Q: The target is the DUF3489 domain-containing protein from Hyphomicrobiales, and its sequence is: MRSVESKAERVAAAKTPVKVDEPRAERVTKQERVLTLLSRTDGASIEEMMQATDWQQHSVRGFLAGTVKRKLGFLLTSLKLDDGVRRYRIETRRAR
The starting binder, a 92-residue minibinder, is: SQEEREQATLEWLIEVFRMHLEDEADKDDEKEQEKFGAFMYRHVKALSRKFQIAFRRELIKLFEKMKGKINKNLYNFTVEFIQVIKELIDSQ
Structures and outcomes here are all computed by a prediction model, not measured, and may not reflect real binding. In the first trial, two replacements go into helix 1 of the binder: Val16Ile and His20Phe. In the starting design, both old side chains rest against the target's Arg61. How does the pair fare against the reference, meaning the best design so far?

A: The pair comes out plainly ahead in the prediction, so both replacements are carried forward. Ile16 now reaches the target's Gly62 as well as Arg61, while Phe20 stays against Arg61. A likely reason is the greater nonpolar surface facing the target, though the trial can't say which replacement matters more.

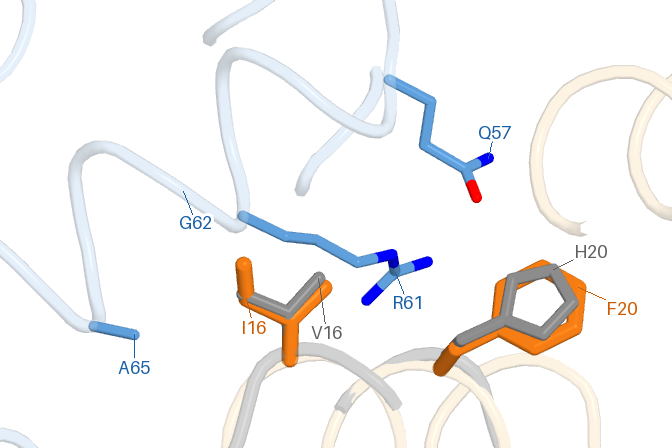
Val16Ile and His20Phe near the target's Gln57, Arg61, Gly62 and Ala65, with old side chains gray, new ones orange and target residues blue. Only one of the repeated predictions is pictured each time, with dashes for its possible hydrogen bonds; the text follows the consensus of the predictions, so the two can differ.

Q: Next come two changes in helix 2, Glu32Asp and Lys45Glu. Glu32 sits against the target's Gln57, and Lys45 brushes the target's Glu9. One replacement keeps the charge and shortens the side chain; the other reverses the charge. What happens?

A: This trial falls far behind in the prediction, and the reference stays as it was. Asp32 has only a faint touch on Gln57, Glu45 has no steady partner, and the binder's placement moves. Swapping a positive side chain for a negative one near the target's Glu9 probably hurts, but the shorter Asp32 may share the blame.

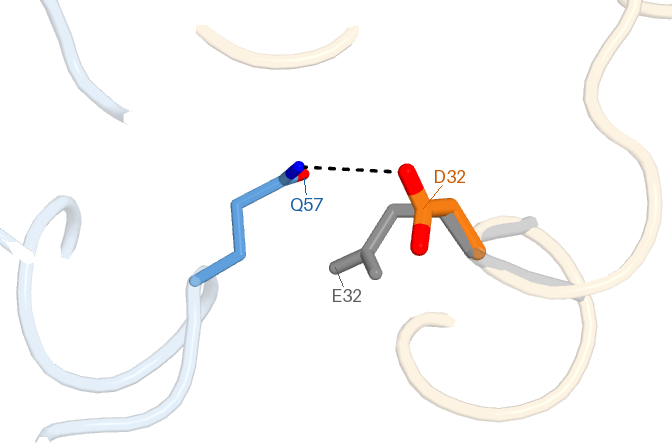
Glu32Asp beside the target's Gln57.

Q: Asn73Ser is a single replacement in helix 4, where Asn73 has no steady contact with the target. Does it matter?

A: It comes out level with the reference in the prediction and is not adopted. Ser73 has no steady target contact either. The placement does move somewhat, but the contacts give no reason to prefer either residue.

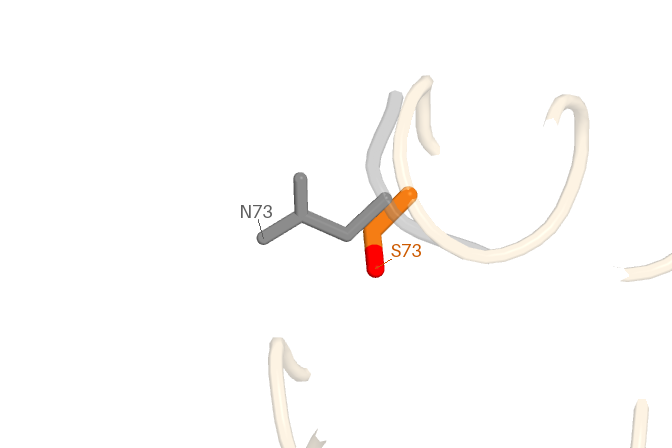
Asn73Ser in helix 4, with no target residue close enough to be drawn.

Q: Back in helix 2, Lys35Met and Tyr41Glu are tried together. Lys35 lightly touches the target's Gln56 and His58, while Tyr41 lies against the target's Glu5 and Glu9. Is the result ahead or behind?

A: Behind, and plainly so, in the prediction; the reference keeps Lys35 and Tyr41. Met35 does settle against Gln56, but Glu41 loses steady contact with the target, and the placement moves. An acidic side chain is probably a poor match for two target glutamates, although the trial doesn't separate the two replacements.

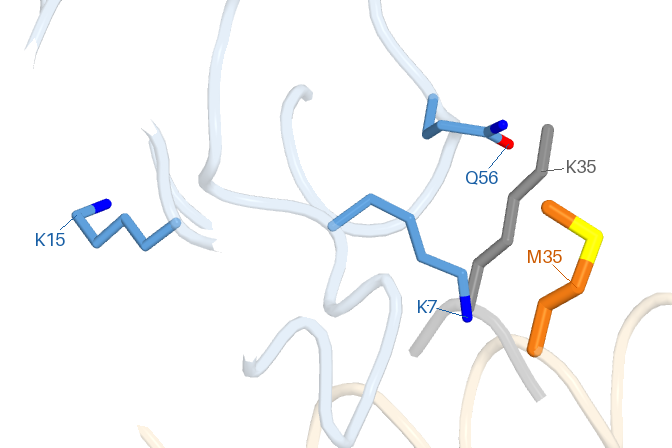
Lys35Met near the target's Lys7, Lys15 and Gln56.

Q: Now helix 1 again, with Glu15Asn alone. Glu15 sits against the target's Ala65 and forms a salt bridge with the target's Lys69. Can a shorter, uncharged polar residue stand in?

A: Not according to the prediction, where the variant comes out plainly behind and is dropped. Asn15 only grazes Ala65 and Lys69. Elsewhere, the binder's Glu24 gains a hydrogen bond to the target's Gln57, while its Asp23 no longer lies against Arg86. The likeliest cost is the salt bridge, since Asn has no charge to offer Lys69.

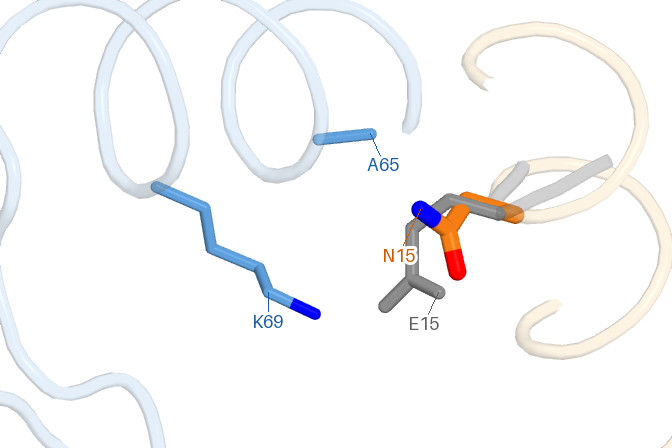
Glu15Asn near the target's Ala65 and Lys69.

Q: The next trial pairs Ile16Asn in helix 1 with Arg42Lys in helix 2. Ile16 rests on the target's Arg61 and Gly62, and Arg42 just reaches the target's Thr16. What does the pair do?

A: It comes out plainly behind in the prediction, so Ile16 and Arg42 remain. Asn16 makes only weak contact with His58, Arg61 and Gly62, and Lys42 has no steady contact. The placement also moves, and the binder's Asp23 loses its packing against Arg86. The polar Asn is probably a weaker fit than Ile where nonpolar contact is made, but Arg42Lys could contribute.

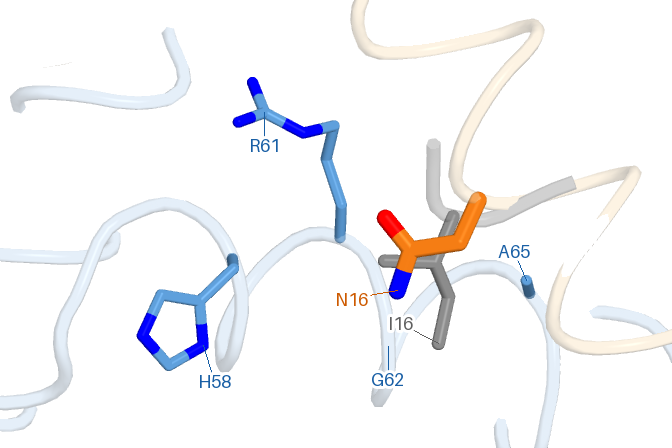
Ile16Asn near the target's His58, Arg61, Gly62 and Ala65.

Q: Trp12Gln in helix 1 is joined by Tyr41Lys in helix 2. The Trp12 side chain hydrogen-bonds to the backbone of the target's Gly62 and covers Gly62 and Ala65. Tyr41 is still against the target's Glu5 and Glu9. Would Gln and Lys serve as well?

A: The pair drops far behind in the prediction, and the reference is unchanged. Gln12 keeps the hydrogen bond to Gly62's backbone and sits against Ala65 and Gly66, yet Lys41 finds no steady contact, despite a charge opposite to that of the nearby glutamates. The placement moves too. Loss of the two broad aromatic side chains is a plausible cause, with the shares unknown.

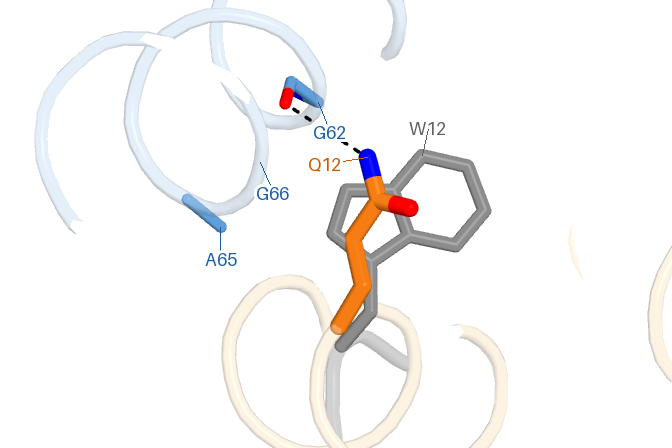
Trp12Gln near the target's Gly62, Ala65 and Gly66.

Q: Two more helix 2 replacements are Glu34Val and Phe36Leu. Neither old residue has a steady contact with the target. Can such positions change the result?

A: They can: this pair comes out far ahead in the prediction, and both replacements join the reference. Val34 now lightly meets the target's Arg10 and Ala14, and Leu36 lightly meets His58. The placement moves, and the binder's Phe20 gains packing against Gln57. These modest contacts don't fully explain so large a gain, nor do they show which replacement drives it.

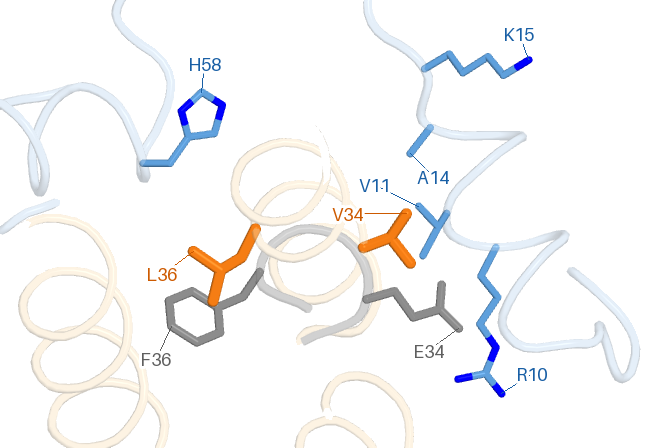
Glu34Val and Phe36Leu near the target's Arg10, Val11, Ala14, Lys15 and His58.

Q: With that reference, Met19Gln in helix 1 and Lys35Asp in helix 2 are tried. Met19 lies against the target's Arg61, Leu64 and Tyr88, and its backbone hydrogen-bonds to Arg61. Lys35 now hydrogen-bonds to the target's Gln56. How does this turn out?

A: Plainly behind in the prediction, so Met19 and Lys35 stay. Gln19 holds on to Arg61 but loses Leu64 and Tyr88, along with the backbone hydrogen bond. Asp35 only skims Gln56 and His58, and the backbone hydrogen bond from the binder's Ala8 to Arg70 disappears. Polar Gln is probably less suited than Met to Leu64 and Tyr88, though Lys35Asp may also count.

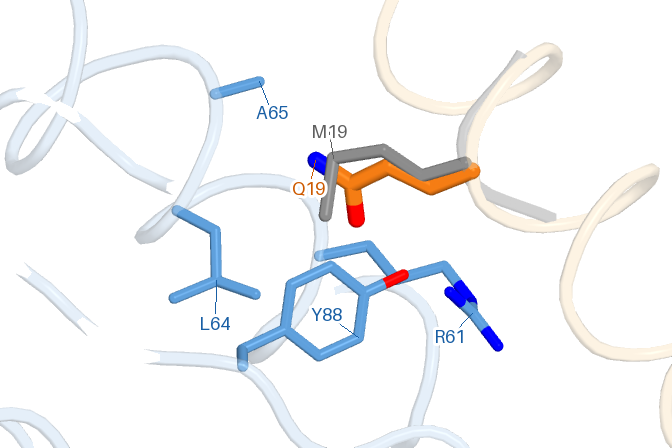
Met19Gln near the target's Arg61, Leu64, Ala65 and Tyr88.

Q: Glu24Met, near the end of helix 1, is tried alone. Glu24 makes slight contact with the target's Gln57 and Arg61. Does giving up its negative charge help or hurt?

A: It helps: the variant comes out plainly ahead in the prediction, and Met24 is carried forward. Met24 makes the same slight contacts. Meanwhile, the binder's Asp23 loses a salt bridge with Arg86, as well as a hydrogen bond and packing with Tyr88. The listed contacts therefore don't explain the gain.

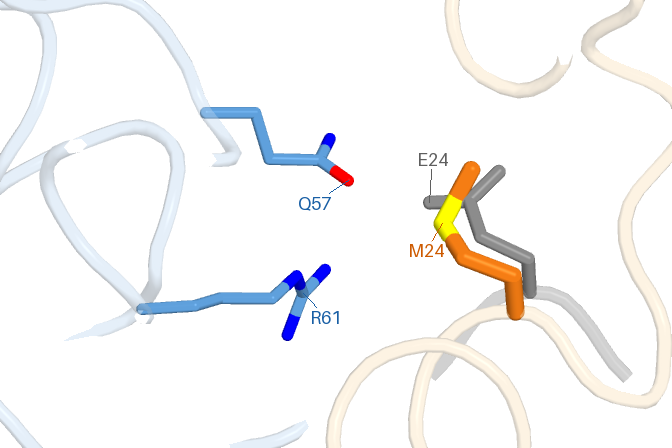
Glu24Met near the target's Gln57 and Arg61.

Q: The neighbouring residue comes next, with Asp23Leu. Asp23 forms a salt bridge with the target's Arg61 and also lies against Arg61 and Arg86. Could a nonpolar residue do the job here?

A: The prediction puts it far behind, and Asp23 is kept. The model no longer settles on an arrangement that can be trusted, so no new contacts can be read for Leu23. The probable reason is charge: Leu cannot pair with the arginines as Asp can.

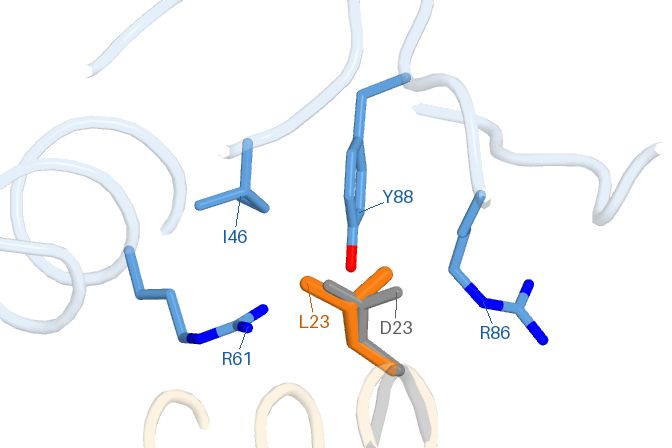
Asp23Leu, with the variant laid onto the earlier design's pose, near the target's Ile46, Arg61, Arg86 and Tyr88.

Q: Ile16Leu keeps the side chain nonpolar and the same size, changing only its shape. Ile16 is still against the target's Arg61 and Gly62. Is there a difference?

A: No clear one; it comes out level in the prediction, and Ile16 stays in the reference. Leu16 keeps both contacts. The placement moves around it: the binder's Trp12 gains Gly66, Met19 trades Arg61 for Ala65, Asp23 gains a salt bridge with Arg86, and Phe20 loses Gln57. Similar nonpolar character probably makes Leu an acceptable substitute.

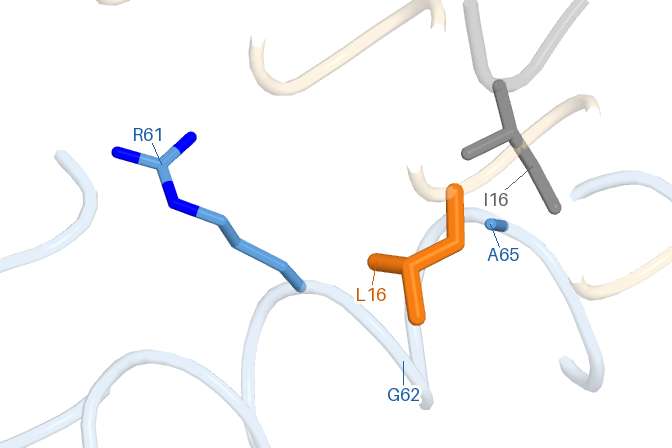
Ile16Leu near the target's Arg61, Gly62 and Ala65.

Q: What about Ile16Val, which returns the starting residue to this position while leaving the rest of the reference alone?

A: This too is about level in the prediction, and the reference keeps Ile16. Val16 stays against Arg61 but gives up Gly62, and the binder's Phe20 loses its packing on Gln57. A slightly smaller nonpolar side chain seems to be tolerated. In this later design, at least, Ile by itself offers no clear advantage over Val.

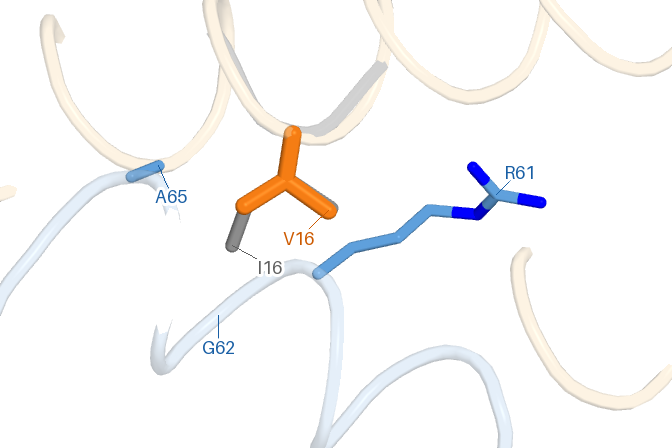
Ile16Val, with the old binder laid onto the new pose, near the target's Arg61, Gly62 and Ala65.

Q: Glu22Asp in helix 1 is combined with Lys27Tyr in the loop that follows. Glu22 lightly touches the target's Lys80 and Arg86, and Lys27 lightly touches Gly84. Does the combination gain anything?

A: It gains contacts, yet comes out plainly behind in the prediction and is set aside. Asp22 forms a salt bridge with Arg86 and a backbone hydrogen bond to Lys80, and the binder's Asp23 regains its salt bridge with Arg86 and its contacts with Tyr88. Tyr27 has no steady contact. The contacts don't account for the result, a reminder that a longer contact list need not mean a better prediction.

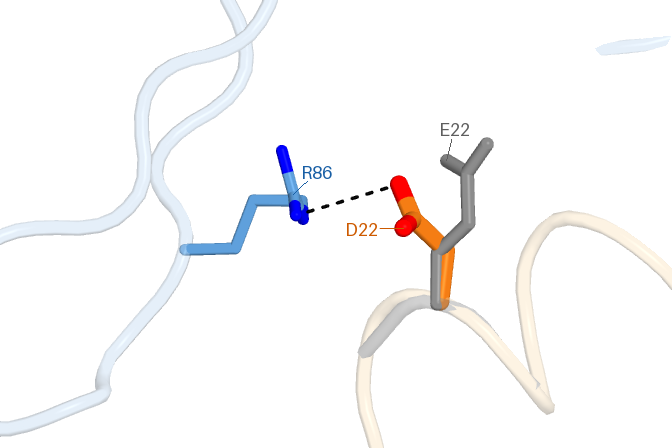
Glu22Asp, with the old binder laid onto the new pose, near the target's Arg86.

Q: Ala8Gln and Glu15Met both fall in helix 1. Ala8 makes a backbone hydrogen bond to the target's Arg70, while Glu15 has its salt bridge with Lys69 and its packing on Ala65. Where does this pair land?

A: Plainly behind in the prediction, leaving Ala8 and Glu15 in place. Gln8 keeps the backbone hydrogen bond and adds packing on Arg70. Met15 still covers Ala65 but loses the salt bridge. As with Glu15Asn, the missing negative charge beside Lys69 is the likely cost, although Ala8Gln can't be cleared.

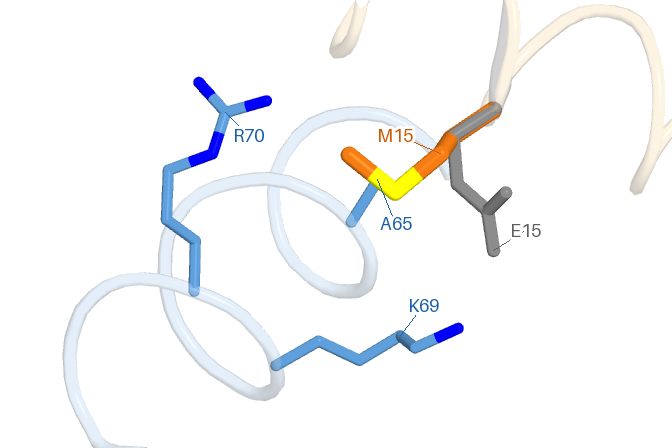
Glu15Met near the target's Ala65, Lys69 and Arg70.

Q: Ile16Glu and Glu22Val, also in helix 1, are tried together. Ile16 rests on the target's Arg61 and Gly62; Glu22 lightly touches Lys80 and Arg86. One position gains a negative charge and the other loses one. What is the outcome?

A: The trial ends far behind in the prediction, and neither replacement is kept. The model finds no dependable placement for this variant, so its contacts can't be read. A charged side chain probably suits position 16 poorly, even with Arg61 nearby, but losing Glu22's charge could also contribute.

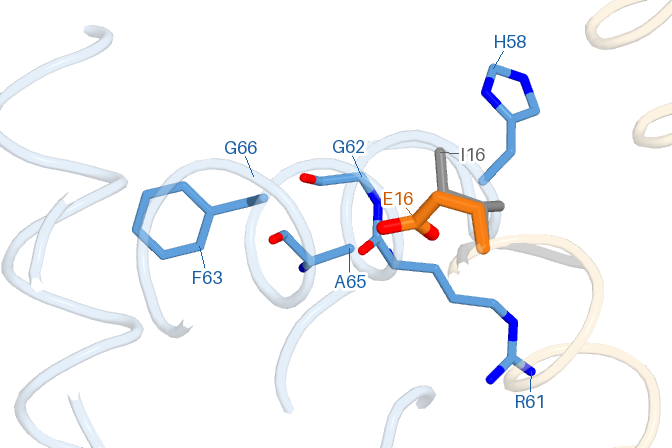
Ile16Glu, with the variant laid onto the earlier design's pose, near the target's His58, Arg61, Gly62, Phe63, Ala65 and Gly66.

Q: Which design stands as the overall best?

A: It is the reference set by Glu24Met, which also carries Val16Ile, His20Phe, Glu34Val and Phe36Leu. It is far ahead of the starting design in the prediction. Its sequence is: SQEEREQATLEWLIEIFRMFLEDMADKDDEKEQVKLGAFMYRHVKALSRKFQIAFRRELIKLFEKMKGKINKNLYNFTVEFIQVIKELIDSQ

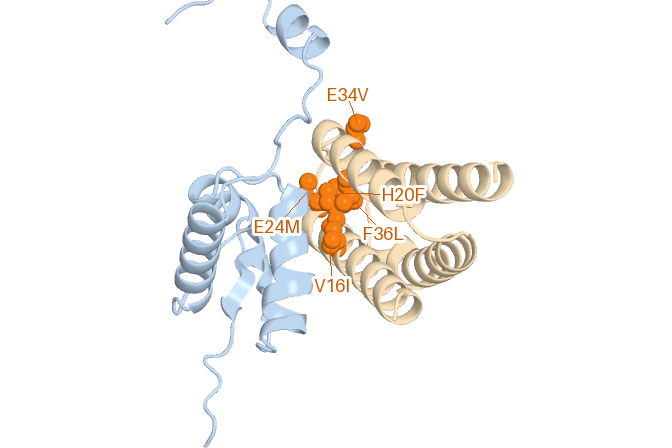
The whole final complex, with the target pale blue, the binder pale orange and the side chains that differ from the start shown as orange spheres.

Q: What, then, does this target want from a binder?

A: The predictions favor a first helix that mixes nonpolar and acidic side chains against the target's helical stretch from Gln57 to Arg70. Position 16 should be nonpolar: Ile, Leu and Val come out level, while the trials with Asn or Glu there fall behind, each alongside a second replacement. Met19 and Trp12 look worth keeping for their broad contacts, and Phe20 belongs to a favorable pair, but none of these three is tested alone.

Acids matter where the target is basic. Asp23, facing Arg61 and Arg86, has the clearest support, since Leu alone is far worse there. Glu15, facing Lys69, is also supported by a single replacement. Glu11 with Arg70 and Asp26 with Lys80 form predicted salt bridges too, though neither is tested. More acid isn't always better, as Met24 is favored over Glu24.

In helix 2, Val34 and Leu36 are favored as a pair. Tyr41 is best left in place near the target's Glu5 and Glu9, with the doubt that both trials changing it also change another residue. The main things to avoid are polar or charged residues at position 16, loss of the acids at 15 and 23, and judging a design by its number of contacts alone.